User: The target is a bacterial polymerase beta nucleotidyltransferase domain-containing protein.

Target sequence: MDHMIVQCLREAVPDLLAVYRFGSFGTDAERLESDLDIAFLAEASPSHVKRWRLAQEMATMFGREVDLIDLAQATTVFRMQVIAHGRRIWCADEVRVETYADYVFSSYARLNEERRWILQDIRERGNIYGG

Starting nanobody, numbered sequentially along its chain: EVQLVESGGGLVKPGGSLRLSCAASGFTFSDSFMFWFRQAPGKEREFVSAISGDGITYYADSVKGRFTISRDNAKNSLYLQMNSLRAEDTAVYYCVTTALVGGYYELYWGQGTLVTVSS

Structure prediction before any mutation:
């Protein structure tokens, strides 16, 4: 299955850099009829229409709903989740993918500290905010 | 609970080498995504290196070619081999992992180990 996923993406996305599977794969929650959750990184993002069309083609091919995510257009939280907790099934250029991942890791660490500080501050002063 | 204990820091001259270790417990280490971060005095925490459960490695540009991350899943241990050390590598180095807490991936930080690169 993974080889066919990669083949479809490589044919449709000419500057593809990496492909990931994410979601519940490899867990007790994964089932044969579960959505197929795929994320990719490319030097040039395909149009939303092209990405939608590709997802529909893959859904027909695999008999499952396909969620196809362009990491260049995802949030930092989602990027981190895919890179750290998903499975990279293909990589064209280790250097370029590593540079992207480094940025994501740095950004996520900053975001996580900011979120933690904000939540701690709200807990300590939670009844003071507002008008 | 997640516990991460770093060791191996110390004083070294420029061009020298150190090997950092991190002993991990309280989670399934073999499946974990592991990081090294560092923080120099007065600076933000900076990504250094990471390794996935299946062995994919990542390096910041500033350390690529000089540092090597590795793991030993049998010993629940993470390592950072630091070669060709420079003054700018002076920092507290942290072993870090993630875990899902309340729908959010929290970062868990060790207490850190100090590396000083000085003449």
């Amino acid at each position: 299955m993974d080889h066919m996923i990669v083949q479809c993406l490589r044919e449709a996305v000419p500057d593809l850099l990496a492909v990931y599977r994410f979601g519940s794969f490899g867990t007790d929650a994964e089932r044969l009829e579960s959505d197929l959750d795929i994320a990719f990184l490319a030097e040039a993002s395909p149009s939303h229409v092209k990405r939608w069309r590709l997802a529909q083609e893959m859904a027909t091919m695999f008999g499952r709903e396909v969620d196809l995510i362009d990491l260049a257009q995802a949030t930092t939280v989602f990027r981190m989740q895919v890179i750290a907790h998903g499975r990279r099934i293909w990589c064209a250029d280790e250097v370029r993918v590593e540079t992207y991942a480094d940025y994501v890791f740095s950004s996520y660490a900053r975001l996580n500290e900011e979120r933690r500080w904000i939540l701690q501050d709200i807990r300590e002063r939670g009844n003071i905010y507002g008008g | 609970e997640v516990q991460l204990v770093e060791s191996g820091g110390g004083l070294v001259k420029p061009g020298g080498s150190l090997r950092l270790s991190c002993a991990a417990s309280g989670f399934t280490f073999s499946d974990s995504f592991m990081f090294w971060f560092r923080q120099a005095p007065g600076k933000e925490r900076e990504f250094v290196s990471a390794i996935s459960g299946d062995g994919i490695t990542y390096y910041a540009d500033s350390v690529k070619g000089r540092f090597t991350i590795s793991r030993d899943n049998a010993k629940n241990s993470l390592y950072l081999q630091m070669n060709s050390l420079r003054a700018e590598d002076t920092a507290v180095y942290y072993c870090v992992t993630t875990a899902l807490v309340g729908g959010y991936y929290e970062l868990y930080w060790g207490q850190g180990t100090l590396v000083t690169v000085s003449s």

Expert: All structures and binding effects here are predicted by computation, and none is measured in an experiment.

User: What does Tyr58His do in the binder's CDR2?

Expert: Tyr58 lies against the target's Ile83, Glu98, Ala101 and Phe105. With histidine, the variant ranks far lower than the start, which remains the running best. No reliable bound arrangement emerges, perhaps because a smaller, more polar ring covers this largely nonpolar patch poorly.

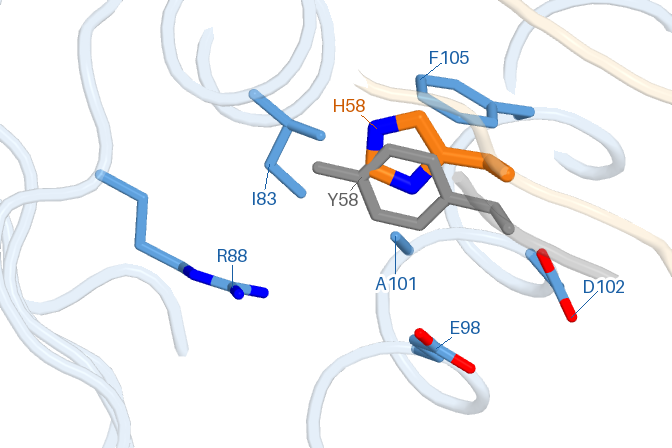
Tyr58His is shown with the old side chain gray, the new one orange, and target residues including Ile83, Glu98, Ala101 and Phe105 blue. In every panel, a dashed line is a polar contact in that particular model; the text goes by what most predictions agree on, which may be fewer bonds.

User: What about Tyr105Leu in CDR3?

Expert: The binder's Tyr105 touches target Gln81 and His85 and makes backbone hydrogen bonds to target Tyr108 and Asn112. Leucine brings a predicted gain and is carried forward. It rests on target Met80 and Tyr108, keeping the backbone bond to Tyr108, while binder Leu100 reaches target His85. A compact hydrophobic side chain may fit better against these helices.

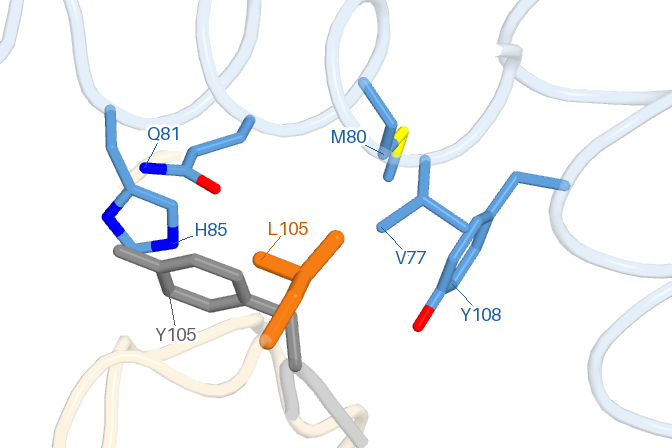
Tyr105Leu is shown with target Met80, Gln81, His85 and Tyr108.

User: How does Tyr58Met fare on that background?

Expert: Binder Tyr58 now contacts target Glu98, Ala101 and Phe105. The edit is a large predicted loss, and the binder cannot be placed with confidence. Methionine is hydrophobic, but its flexible chain probably substitutes poorly for a rigid ring.

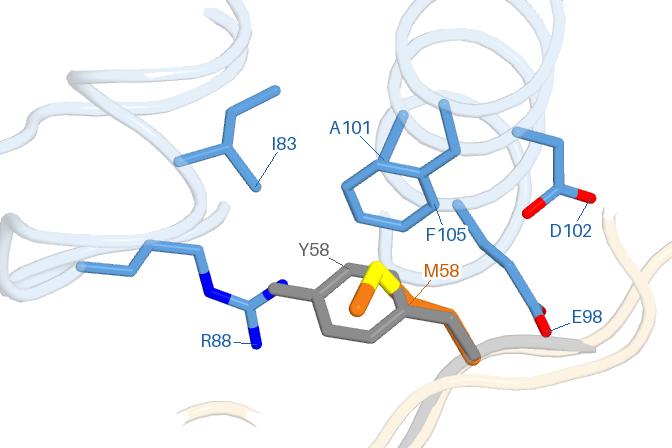
Tyr58Met is overlaid on the earlier design's pose, near target Glu98, Ala101 and Phe105.

User: And Phe33Val in CDR1?

Expert: Phe33 sits against target Ile83, Ala84 and Phe105. This variant ranks far below the running best and has no dependable binding geometry. Valine is probably too short to span that hydrophobic surface.

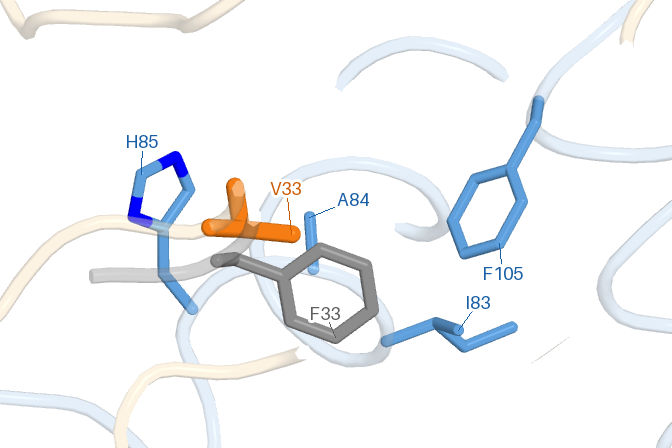
Phe33Val appears beside target Ile83, Ala84, His85 and Phe105.

User: What happens with Ile56Gly in CDR2?

Expert: Ile56 leans on target Arg88. Glycine gives a large predicted loss, leaving the complex uncertain. Removing the side chain likely costs that packing and may also loosen the loop.

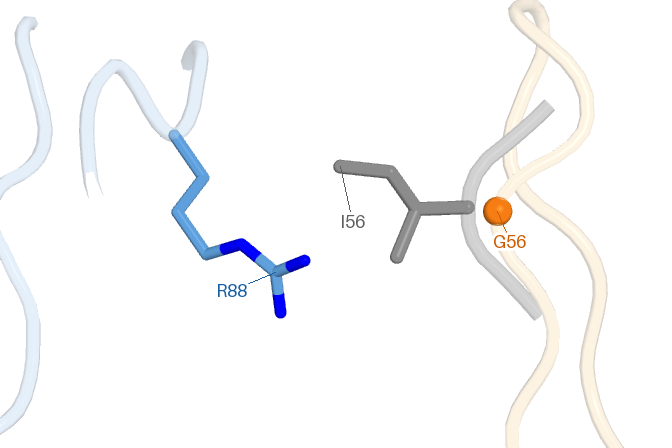
Ile56Gly is drawn with target Arg88.

User: How does Thr98Gln in CDR3 compare?

Expert: The binder's Thr98 rests against target His85. The variant ranks lower. Glutamine reaches target Met80 and Tyr108 and hydrogen-bonds to His85 and Tyr108, and some contacts form elsewhere. However, binder Tyr58, Leu100 and Leu105 lose their respective contacts with target Glu98, His85 and Met80. The longer side chain seems to make its contacts at the expense of other residues.

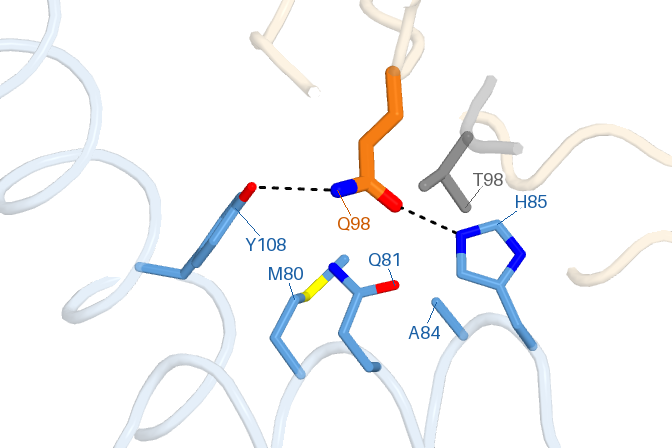
Thr98Gln is shown among target Met80, His85 and Tyr108.

User: What does Tyr58Arg give?

Expert: The binder's tyrosine covers target Glu98, Ala101 and Phe105. Arginine ranks far lower, with no trustworthy placement on the target. Although it could in principle pair with the glutamate, its charged, flexible side chain probably suits the rest of the patch badly.

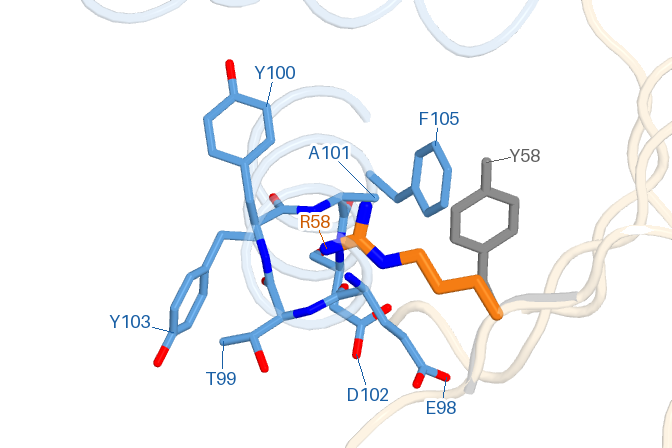
Tyr58Arg is laid onto the earlier design's pose, beside target Glu98, Ala101, Asp102 and Phe105.

User: And Leu107Tyr in CDR3?

Expert: Leu107 nestles against target Tyr108 and Asn112. The predicted loss is large, and the binding mode is unresolved. There may be too little room beside this helix for a bulky ring with a polar tip.

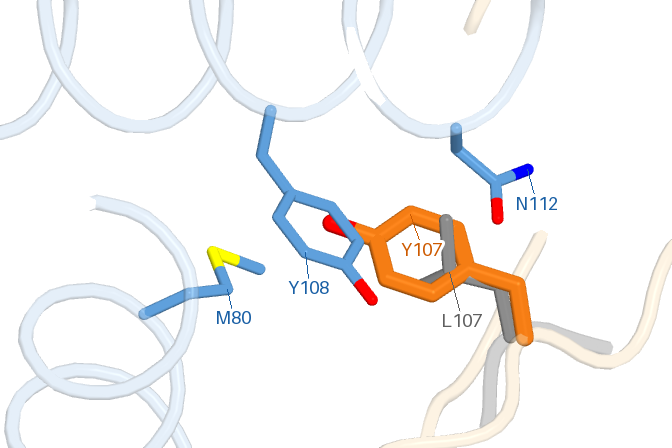
Leu107Tyr appears with target Met80, Tyr108 and Asn112.

User: What is the effect of Asp54Ile in CDR2?

Expert: Asp54 only grazes target Arg87. Isoleucine ranks far lower and yields no convincing complex. So faint a contact does not explain the result, though aspartate might support the loop's turn or offer a favorable charge near the arginine.

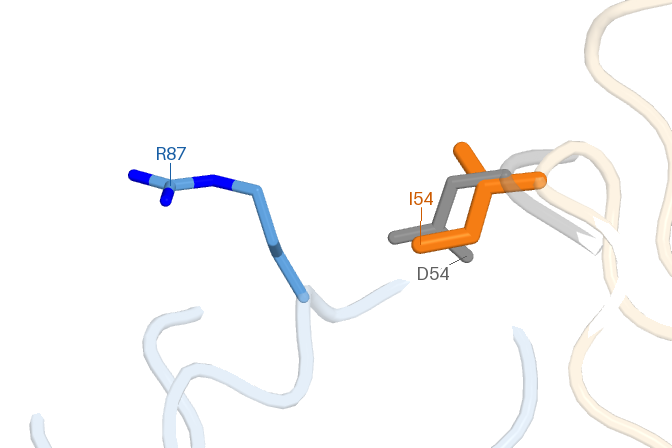
Asp54Ile is drawn next to target Arg87.

User: How about Glu106Asp in CDR3?

Expert: In the running best, Glu106 has no consistent contact with the target. The variant ranks higher, so Glu106Asp is kept alongside Tyr105Leu. Aspartate hydrogen-bonds to target Asn112, while binder Thr98 gains contact with target Met80 and binder Leu105 with target Gln81. The shorter chain plausibly holds the same charge where it can find a steady partner.

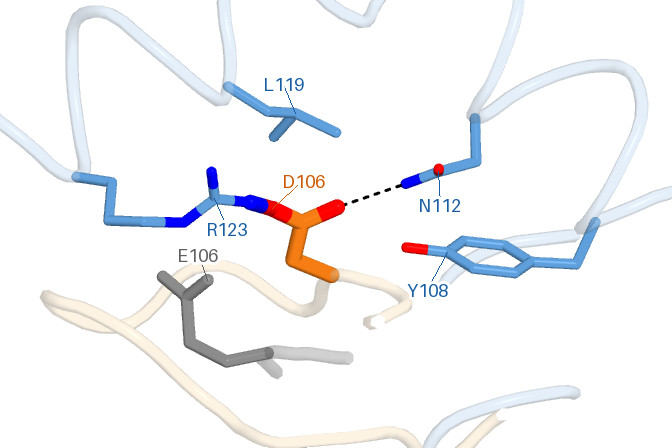
Glu106Asp is shown with target Tyr108, Asn112, Leu119 and Arg123.

User: What follows from Ile56Gln?

Expert: Binder Ile56 still lies along target Arg88. Glutamine produces a large predicted loss. It hardly reaches that arginine, and binder Tyr58 loses contact with target Glu98, although binder Asp106 gains a salt bridge to target Arg115. Together with the glycine variant, this suggests that the position needs nonpolar bulk.

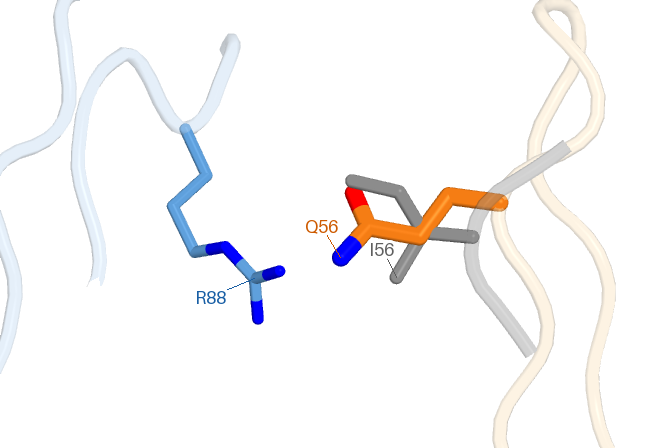
Ile56Gln appears beside target Arg88.

User: Where does Ala99Ile in CDR3 rank?

Expert: Ala99 just brushes target His85. Isoleucine is a predicted gain and joins the running best. Its own contact stays marginal, but binder Thr98 gains a hydrogen bond to target His85, and binder Tyr104 gains one to target Arg115. Binder Asp61 also no longer sits close to the like-charged target Asp102. The benefit looks indirect, perhaps because a branched side chain steadies the loop.

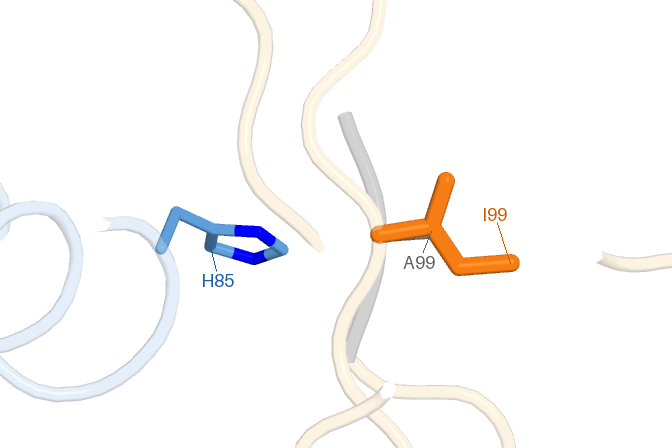
Ala99Ile is drawn with target His85.

User: What does Phe35Lys do in CDR1?

Expert: Phe35 presses on target Met80 and Phe105. With lysine the variant ranks far lower, and its position on the target is uncertain. Burying a charge against these hydrophobic side chains is probably costly.

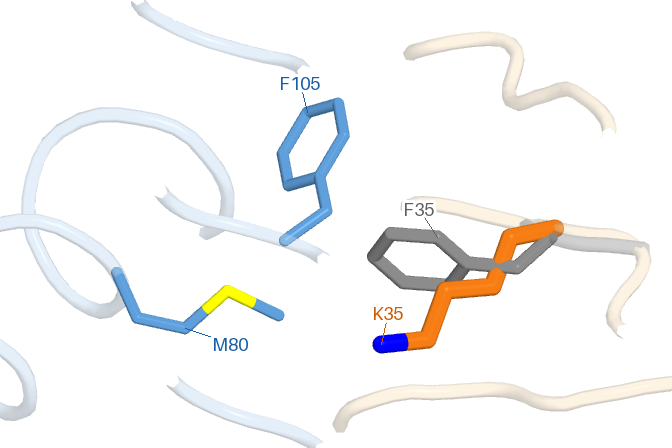
Phe35Lys is superimposed on the earlier design's pose, with target Met80 and Phe105.

User: And Tyr58Val?

Expert: Binder Tyr58 continues to span target Glu98, Ala101 and Phe105. Valine brings a large predicted loss, with no well-defined bound structure. It is nonpolar but likely too small to fill the ring's place.

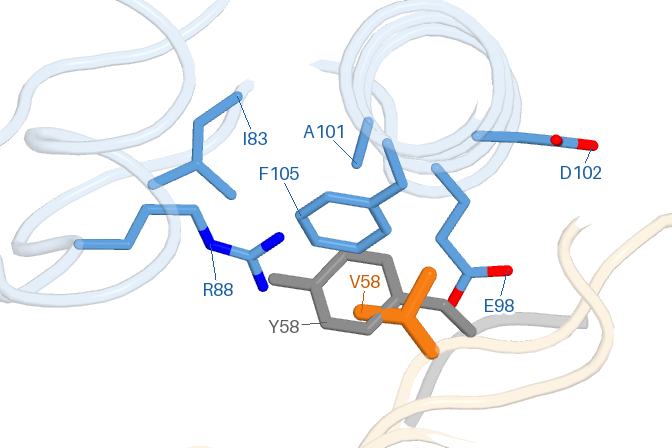
Tyr58Val is shown near target Glu98, Ala101 and Phe105.

User: How does Phe33Leu fare?

Expert: The binder's Phe33 ring meets target Ile83, Ala84 and Phe105. Leucine ranks far lower. It keeps the latter two contacts but misses Ile83. Among other shifts, binder Thr98 loses packing and a hydrogen bond with target His85, and binder Leu100 parts from target Gln81. As with valine here, hydrophobicity seems insufficient without the ring's reach.

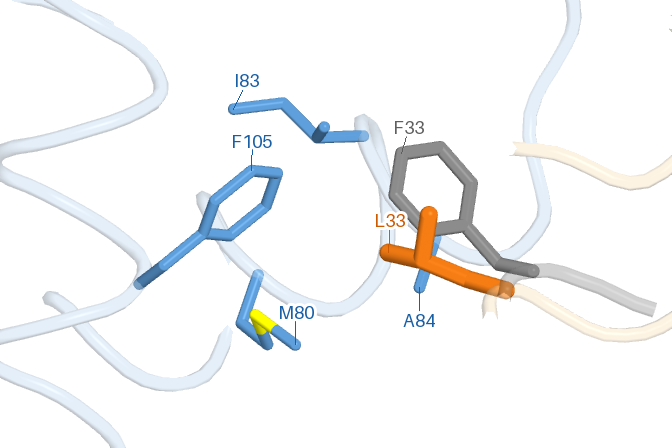
Phe33Leu appears among target Met80, Ile83, Ala84 and Phe105.

User: What about Tyr58Ile?

Expert: The tyrosine's target partners are again Glu98, Ala101 and Phe105. This variant ranks lower than the running best, though the drop is smaller than for the other replacements here. Isoleucine retains the same partners. Being larger than valine and less flexible than methionine, it may imitate part of the ring's nonpolar surface.

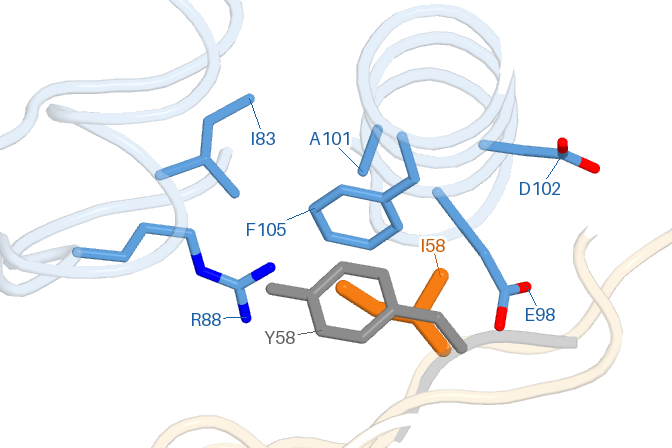
Tyr58Ile is drawn beside target Glu98, Ala101 and Phe105.

User: What happens with Leu105Phe?

Expert: Binder Leu105 touches target Met80, Gln81 and Tyr108, with a backbone hydrogen bond to Tyr108. The edit is a predicted loss. Phenylalanine keeps those contacts and adds target Val77 and His85, but binder Leu100 leaves target Gln81 and binder Tyr104 loses its hydrogen bond to target Arg115. Since tyrosine also ranks below leucine, a ring here may crowd the surrounding loop.

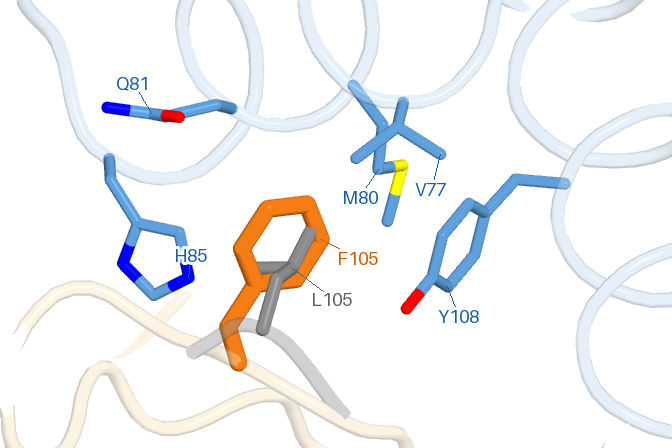
Leu105Phe is shown with target Val77, Met80, Gln81, His85 and Tyr108.

User: How does Thr98His compare?

Expert: Binder Thr98 contacts target Met80 and His85, with both backbone and side-chain hydrogen bonds to His85. Histidine ranks far lower. It lies against target Met80 and Tyr108 and hydrogen-bonds to His85 and Tyr108. Meanwhile, binder Phe33 trades target Ile83 for Met80, binder Leu100 loses target His85, and binder Tyr104 loses its hydrogen bond to target Arg115. Like glutamine, the larger residue probably displaces its neighbors.

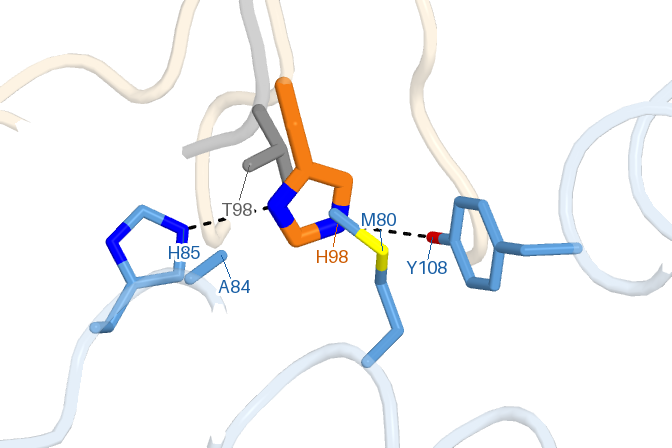
Thr98His appears with target Met80, Ala84, His85 and Tyr108.

User: Which design is best overall?

Expert: The one combining Tyr105Leu, Glu106Asp and Ala99Ile, all in CDR3. It ranks far higher than the start, and its interface is predicted with confidence.

Its sequence is: EVQLVESGGGLVKPGGSLRLSCAASGFTFSDSFMFWFRQAPGKEREFVSAISGDGITYYADSVKGRFTISRDNAKNSLYLQMNSLRAEDTAVYYCVTTILVGGYLDLYWGQGTLVTVSS

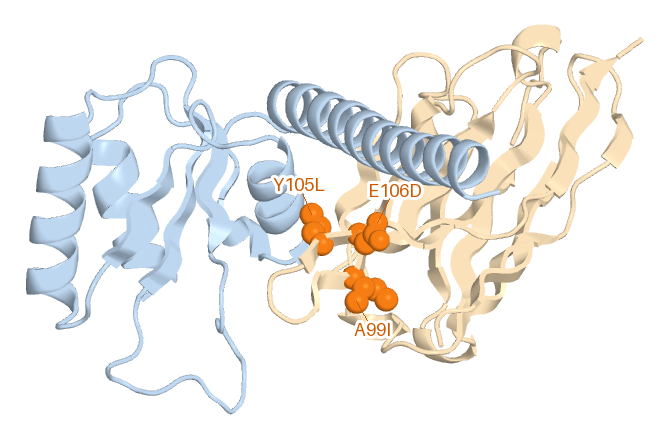
The whole final complex shows the target in pale blue and the binder in pale orange, with side chains that differ from the start as orange spheres.

User: What does this target want from a binder?

Expert: The predictions favor aromatic rings at binder positions 33, 35 and 58, gathered around target Phe105, although position 35 is compared only with lysine. In CDR2 they also favor nonpolar bulk at 56, against target Arg88, and keeping Asp54.

In CDR3 they favor a small threonine at 98, bonded to target His85, and isoleucine over alanine at 99. Leucines at 105 and 107 suit the surface around target Tyr108, and a short acidic side chain at 106 reaches target Asn112. The binder's framework residues Glu44, Arg45 and Lys64 form modelled salt bridges with target Arg110, Glu113 and Glu98 respectively, but no variant tests them.

The predictions disfavor shrinking the aromatic residues or replacing them with charges, removing the nonpolar side chain at binder position 56, and adding bulk at 98, 105 or 107. A larger side chain can touch more of the target and still rank lower, so each edit is best judged together with what its neighbors gain or lose.